Researcher: An arginine stands out from a largely hydrophobic, helical patch on glycerol-3-phosphate dehydrogenase from Gammaproteobacteria. That patch is the target site for a 64-residue minibinder.

Target sequence: MQLGGAVKNVIAIGAGMSDGIGFGANARTALITRGLAEMSRLGAALGADPATFMGMAGLGDLVLTCTDNQSRNRRFGMMLGQGMDVQSAQEKIGQVVEGYRNTKEVRELAHRFGVEMPITEEIYQVLYCGKNAREAALTLLGRARKDERSSH

Starting binder: SEIARLAKIMRILKELLPYLEEELEESDDDDEETEEFREIYRIVAPALVQYYRQYKAAVREENQ

Structure prediction before any mutation:
Amino acid sequence: MQLGGAVKNVIAIGAGMSDGIGFGANARTALITRGLAEMSRLGAALGADPATFMGMAGLGDLVLTCTDNQSRNRRFGMMLGQGMDVQSAQEKIGQVVEGYRNTKEVRELAHRFGVEMPITEEIYQVLYCGKNAREAALTLLGRARKDERSSH
Amino acid sequence: SEIARLAKIMRILKELLPYLEEELEESDDDDEETEEFREIYRIVAPALVQYYRQYKAAVREENQ
């Protein structure tokens, strides 16, 4: 399995959701950065070479997938962020959205290996559990800030 | 186009670096998350340089 490709697709859904809700470039930057951290954590837990996930080509693909509207994963996320339900968004795209299945697959791997992947988990909740897309995106943005409590 | 593609990648990477720097300044040095961000920074900074070199080469090739 091309693990980096699967995580990339999940993060692209998240980036699309953020943009579809109307959050700005700063929110997208935070999601891409934290997505890279999730990819790194999962790769390390699986014993994979960081150069396989985080090499120049993989980084470029992730950045483009998250920001290029030709990406089905990004467009899927945008539709969800704009308020479309999952089934309707899939039907409107009309072609396979790899990130839909990748989200479940990556989440299962993360749980099996004890890896925290908050973006993947929130996307899973939207896609498979009926969580509101705006609520999920706000959770992810709020998680990045620890206004009230420092972690040691 | 390949030139436009490379330019877009470079633009986004230029946004990632300051975000990483800010997170590293605000984070506890002993935190595992901080070390993850350091590793990401070490990947992103050289990648931006390499994408810039590719961009310049692509511009030269198109002009031939």
């Amino acid at each position: 399995m091309q693990l980096g490709g699967a995580v990339k697709n999940v993060i692209a859904i998240g980036a699309g959701m953020s943009d579809g809700i109307g959050f700005g470039a700063n929110a997208r930057t935070a999601l891409i950065t934290r997505g890279l951290a999730e990819m790194s954590r999962l790769g390390a837990a699986l014993g994979a070479d960081p150069a396989t996930f985080m090499g120049m080509a993989g980084l470029g693909d992730l950045v483009l997938t998250c920001t290029d509207n030709q990406s089905r994963n990004r467009r899927f996320g945008m539709m969800l962020g704009q308020g479309m339900d999952v089934q309707s968004a899939q039907e409107k795209i009309g072609q396979v959205v790899e990130g839909y299945r990748n989200t479940k697959e990556v989440r299962e791997l993360a749980h099996r290996f004890g890896v925290e992947m908050p973006i993947t988990e929130e996307i899973y909740q939207v896609l498979y559990c009926g969580k509101n897309a705006r609520e999920a995106a706000l959770t992810l943005l709020g998680r990045a800030r620890k206004d009230e409590r420092s972690s040691h | 186009s390949e030139i436009a593609r490379l330019a877009k990648i470079m633009r986004i990477l230029k946004e990632l670096l300051p975000y990483l720097e800010e997170e590293l300044e605000e984070s506890d040095d002993d935190d595992e998350e901080t070390e993850e961000f350091r590793e990401i920074y070490r990947i992103v900074a050289p990648a931006l340089v390499q994408y810039y070199r590719q961009y310049k080469a692509a511009v030269r090739e198109e002009n031939q």

How do they meet?

Modeller: Every structure and effect here comes from comparing predicted interfaces, with nothing measured. The binder lays two helices across the site, and its Glu23 and Glu33 form salt bridges with that arginine, the target's Arg34. Each mutant swaps binder residues and is compared with the template, the best design so far.

Researcher: What does Leu20Ala do, in the first helix?

Modeller: Computed binding goes down sharply. Leucine rests against the target's Thr33, whereas alanine makes no lasting contact. Shortening the side chain probably leaves a hollow in the interface.

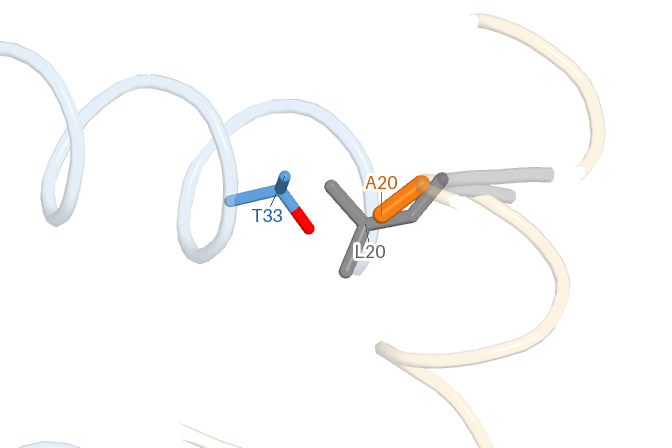
Leu20Ala beside target Thr33, with the old side chain gray, the new one orange and target residues blue. These views use one predicted model apiece and draw its polar contacts as dashes; some don't hold up in repeat predictions, and the text doesn't count them.

Researcher: And Glu23Asp/Ile43His, with a swap in each helix?

Modeller: Predicted binding is about level. The shorter aspartate loses the salt bridge to target Arg34, while histidine lies against target Met54 as isoleucine does. Binder Leu13 also shifts from the target's Leu59 to Val63. The swaps could both be harmless, or they could cancel.

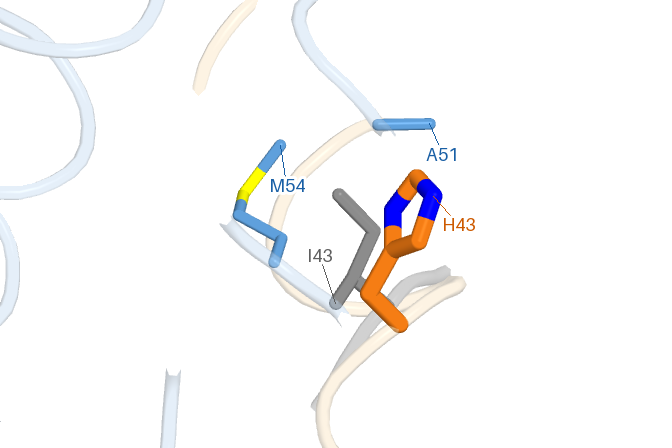
Ile43His with target Ala51 and Met54.

Researcher: What about Leu16Glu, midway along the first helix?

Modeller: It is predicted to diminish binding greatly. Leucine nestles against the target's Thr29 and Ile32. With glutamate the binder cannot be placed reliably, so the new contacts are unknown, but burying a charge on that surface is likely to be costly.

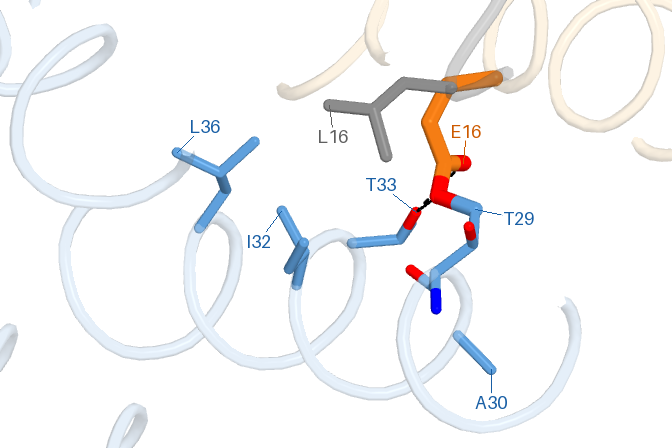
Leu16Glu with target Thr29, Ala30, Ile32, Thr33 and Leu36.

Researcher: How does Glu15Leu/Leu16Asn fare?

Modeller: Computed binding again goes far down, with no dependable placement of the binder. The template's Glu15 only grazes target Thr29, while its Leu16 makes firm hydrophobic contact. Given the glutamate result, polar asparagine at 16 is the likelier cause, though neither swap is isolated.

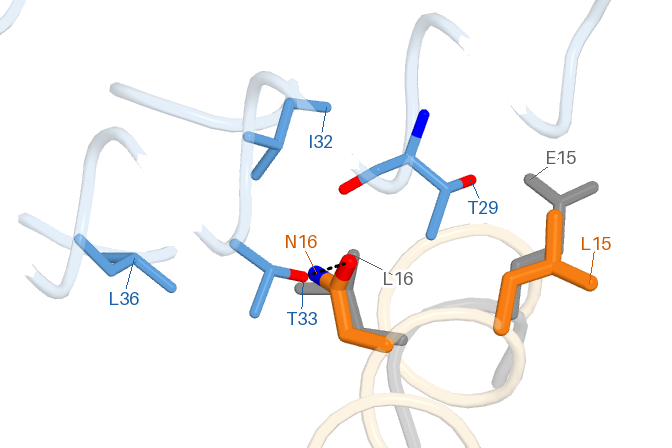
Glu15Leu/Leu16Asn with target Thr29, Ile32, Thr33 and Leu36.

Researcher: What happens with Tyr19Ala/Ile43Val?

Modeller: The pair is predicted to diminish binding. Tyrosine covers the target's Thr29, Ala30 and Thr33 and hydrogen-bonds to Arg34, whereas alanine just brushes Thr29. Valine, in turn, hardly reaches target Met54. Both swaps give up contact, so either may contribute.

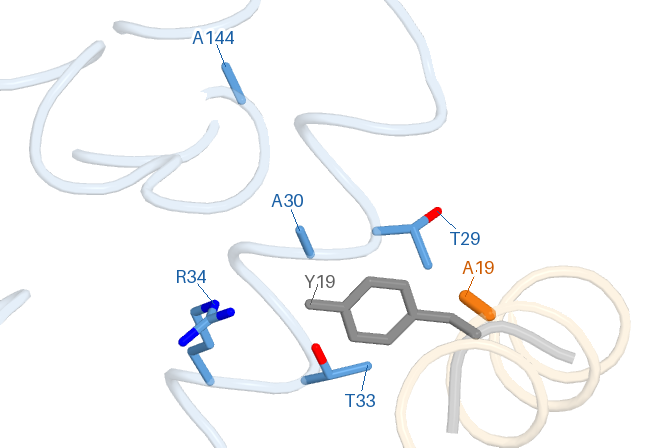
Tyr19Ala with target Thr29, Ala30, Thr33, Arg34 and Ala144.

Researcher: And Glu33Met/Ile40Val, both in the second helix?

Modeller: Computed binding goes down. Uncharged methionine cannot keep the salt bridge to target Arg34. Valine still meets the target's Leu36 and Ala37, though with less bulk than isoleucine. The lost charge pair is a plausible cause, but looser packing could matter too.

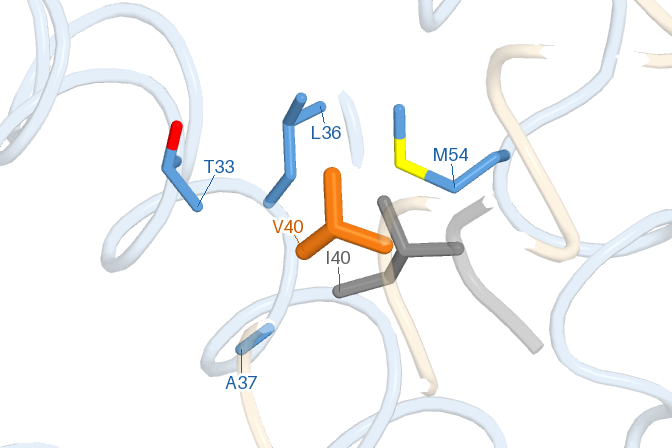
Ile40Val with target Thr33, Leu36, Ala37 and Met54.

Researcher: What does Leu13Met do?

Modeller: It is predicted to diminish binding. Both side chains lie against target Leu59, so the contacts offer no explanation. Branched leucine may simply fit this spot better than flexible methionine.

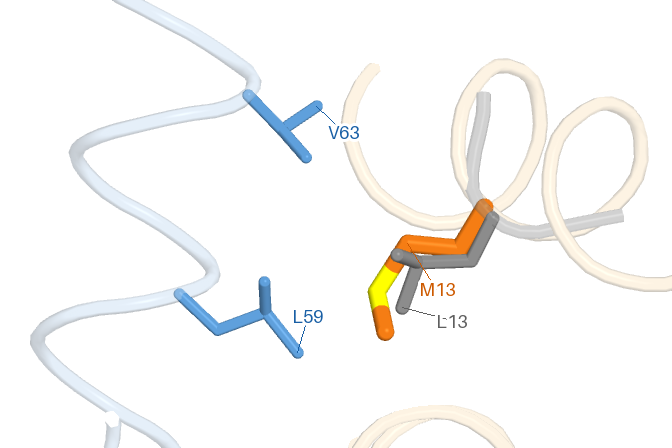
Leu13Met with target Leu59 and Val63.

Researcher: How about Glu15Phe?

Modeller: Down goes computed binding here as well. The ring only skims target Thr29, as glutamate does, and the contacts show no clear cause. Phenylalanine may add exposed hydrophobic surface with little to bury it against.

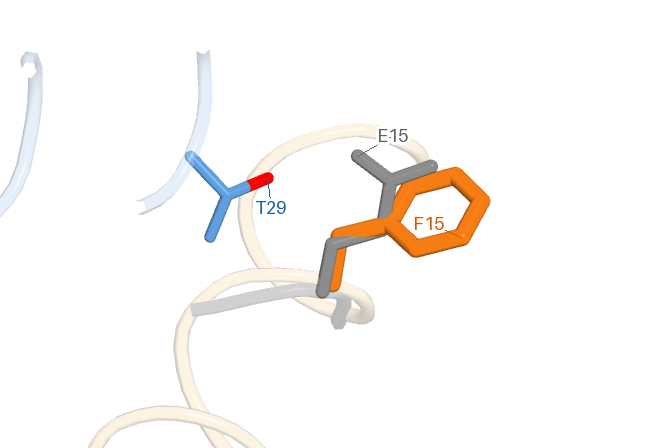
Glu15Phe beside target Thr29.

Researcher: And Ile43His alone?

Modeller: That is predicted to boost binding, and it becomes the template. Histidine stays against target Met54, where a flat, partly polar ring may suit the interface's edge. Elsewhere, binder Glu15 gains a salt bridge to target Arg28, and binder Leu13 leaves target Leu59. In hindsight, Glu23Asp probably offset this benefit in the earlier pair.

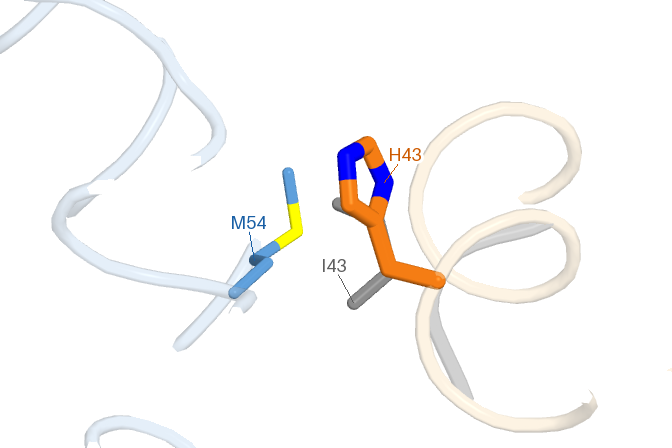
Ile43His beside target Met54.

Researcher: What does Ile12Thr do on that template?

Modeller: Computed binding holds roughly steady. Isoleucine touches the target's Val63 and Thr67, and the smaller threonine keeps only Val63. Binder Lys8 loses its hydrogen bond to the Thr67 backbone, and the new bridge to Arg28 disappears. Those contacts seem dispensable.

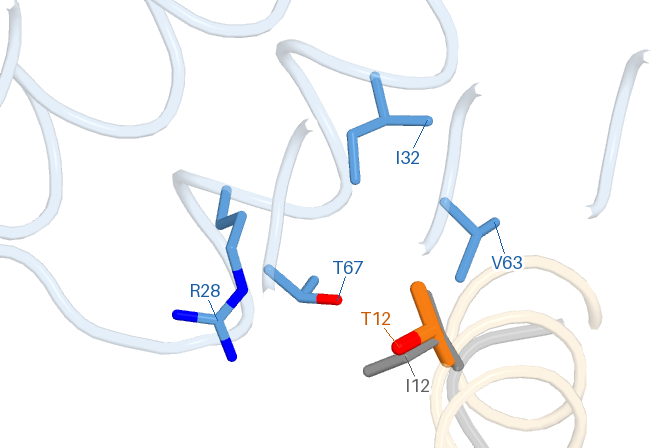
Ile12Thr with target Arg28, Ile32, Val63 and Thr67.

Researcher: And Phe37Tyr, in the second helix?

Modeller: Predicted binding barely moves. Either ring sits against target Thr33, so the added hydroxyl appears to be tolerated. Binder Tyr19 loses its hydrogen bond to target Arg34 at no evident net cost.

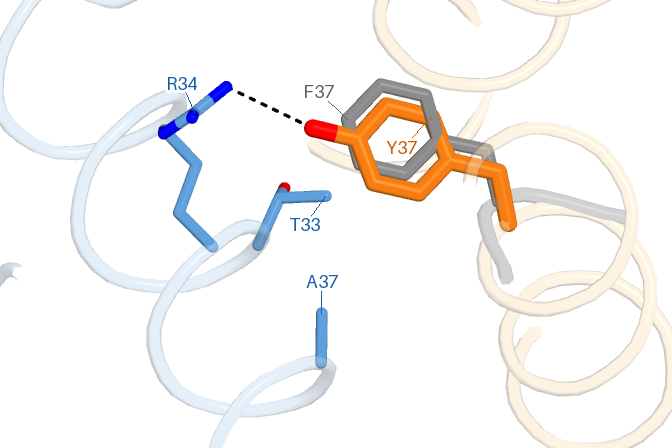
Phe37Tyr with target Thr33, Arg34 and Ala37.

Researcher: What about Ile12Thr/Leu16Met?

Modeller: Computed binding goes up, and both swaps join His43 in the template. Methionine keeps leucine's contacts with the target's Thr29 and Ile32 and extends to Thr33, while threonine again holds only Val63. Binder Lys8 trades its backbone hydrogen bond for a salt bridge to target Asp68. Binder Glu15 leaves Arg28 to hydrogen-bond with Thr29, which binder Tyr19 no longer covers. Since Ile12Thr alone is neutral, the long, pliable methionine probably supplies the gain, though it may need threonine nearby.

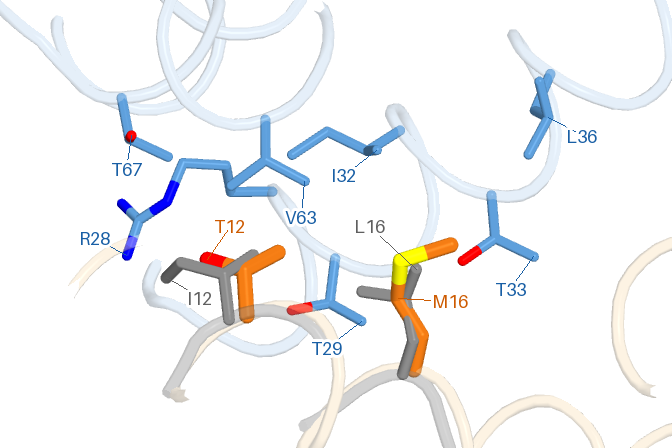
Ile12Thr/Leu16Met with target Arg28, Thr29, Ile32, Thr33, Leu36, Val63 and Thr67.

Researcher: How does Tyr51Ile fare, farther along the second helix?

Modeller: It is predicted to diminish binding. Tyrosine lies over the target's Met56 and Gly60 and hydrogen-bonds to the Met56 backbone. Isoleucine touches Met56 but loses the bond and Gly60, and binder Lys8 parts from target Asp68. Glycine leaves the backbone exposed, which probably suits a flat ring with a polar tip.

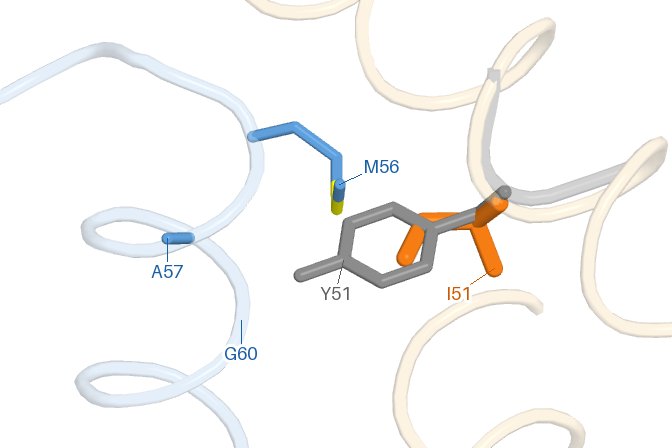
Tyr51Ile with target Met56, Ala57 and Gly60.

Researcher: And Arg5Val, near the start of the chain?

Modeller: Computed binding is essentially unchanged. Valine leans on target Leu64 just as arginine does, suggesting that this contact uses arginine's hydrocarbon stem and has little need of its charge.

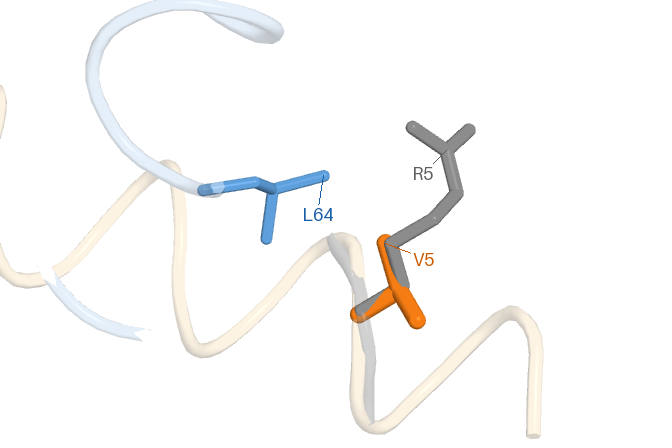
Arg5Val beside target Leu64.

Researcher: What about the charge reversal Glu22Arg?

Modeller: It leaves predicted binding about where it is. Neither side chain engages the target consistently, which likely explains the indifference. Binder Phe37 slips off target Thr33 without a noticeable penalty.

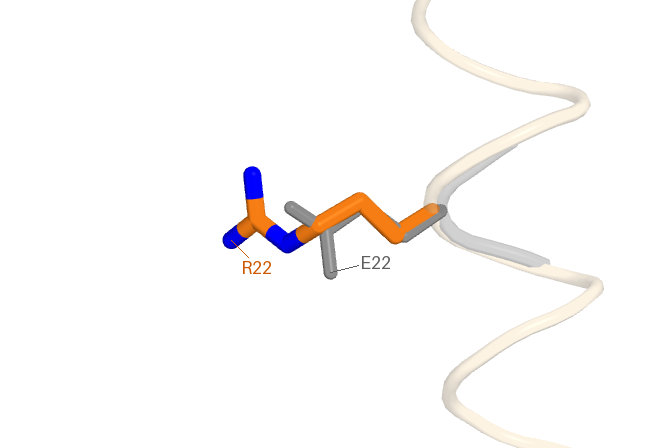
Glu22Arg, with no target residue near enough to draw.

Researcher: What happens with Val44Ile/Tyr51Ile?

Modeller: Computed binding goes down. Although larger than valine, isoleucine at 44 only grazes target Leu59, which binder Leu13 now touches. Position 51 again loses target Gly60 and the hydrogen bond to the Met56 backbone. Tyr51Ile is unfavorable alone, so it could account for the drop, and Val44Ile does not rescue it.

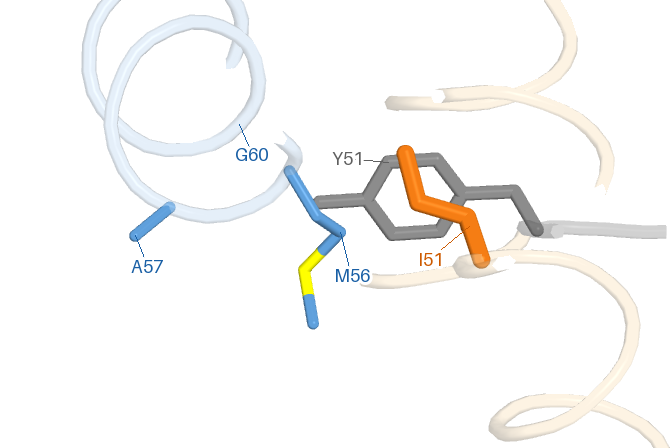
Tyr51Ile, from the paired swap, with target Met56, Ala57 and Gly60.

Researcher: And Ile9Asn, in the first helix?

Modeller: This swap is predicted to diminish binding severely. Isoleucine fits against the target's Gly60 and Leu64, while asparagine makes only glancing contact there and with Val63. Binder Lys8 also moves from the target's Leu64 and Asp68 to Thr67. A polar amide seems a poor substitute on this hydrophobic stretch.

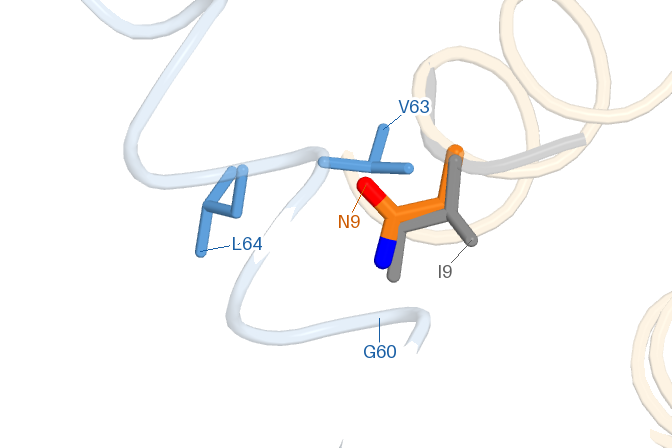
Ile9Asn with target Gly60, Val63 and Leu64.

Researcher: What does His43Val/Gln50Val do?

Modeller: Computed binding goes down. The valines keep their predecessors' partners, target Met54 for position 43 and target Met56 for position 50. However, binder Glu39 loses Met54, and binder Val44 cedes target Leu59 to Leu13. Giving up the favorable histidine may matter, but its share cannot be separated from that of Gln50Val.

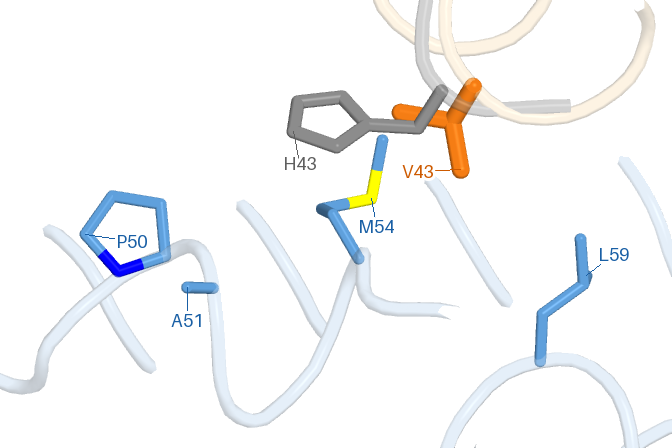
His43Val with target Pro50, Ala51, Met54 and Leu59.

Researcher: How about Glu25Ala/Ile40Leu?

Modeller: Predicted binding stays much the same. Position 25 has no stable contact either way, and leucine meets the target's Leu36, Ala37 and Met54 as isoleucine does. Binder Met16 loses target Thr29 and binder Phe37 loses target Thr33, yet a hydrophobic side chain of equal size seems adequate at 40.

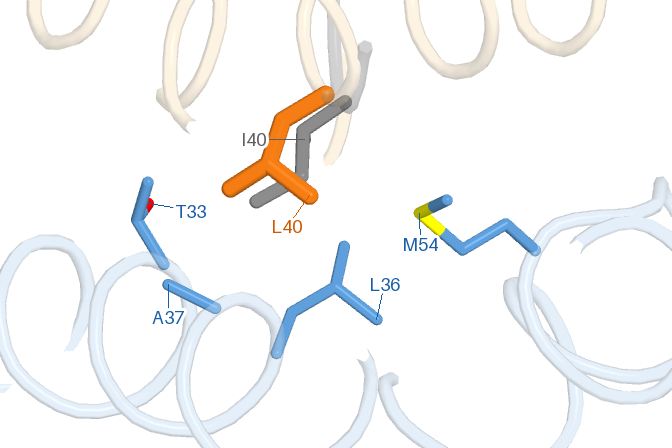
Ile40Leu with target Thr33, Leu36, Ala37 and Met54.

Researcher: Which design comes out best overall?

Modeller: The one carrying Ile12Thr/Leu16Met/Ile43His. Its computed binding is far above that of the starting binder, and its interface is predicted with confidence.

Final binder: SEIARLAKIMRTLKEMLPYLEEELEESDDDDEETEEFREIYRHVAPALVQYYRQYKAAVREENQ

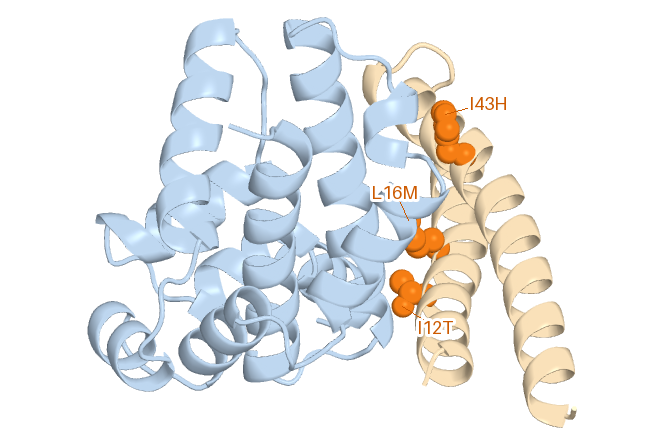
The whole final complex, with the target pale blue, the binder pale orange and the side chains that differ from the start as orange spheres.

Researcher: So what does this target want from a binder?

Modeller: Above all, the predictions favor hydrophobic side chains along the binder's first helix: Ile9 against the target's Gly60 and Leu64, Met16 against Thr29, Ile32 and Thr33, and Leu20 against Thr33. Polar swaps at 9 or 16 and shortening at 20 bring the largest computed losses. Methionine is no general remedy, since position 13 prefers leucine.

On the second helix, they favor histidine at 43 beside target Met54, tyrosine at 51 to cover target Gly60 and bond to the nearby backbone, and isoleucine or leucine at 40. Around target Arg34, they support keeping binder Tyr19, Glu23 and Glu33, though that evidence comes from paired swaps.

Binder positions 5, 12, 22, 25 and 37 tolerate the changes tried. The things to avoid are phenylalanine at the peripheral position 15 and, most of all, charged, polar or undersized side chains at the hydrophobic anchors.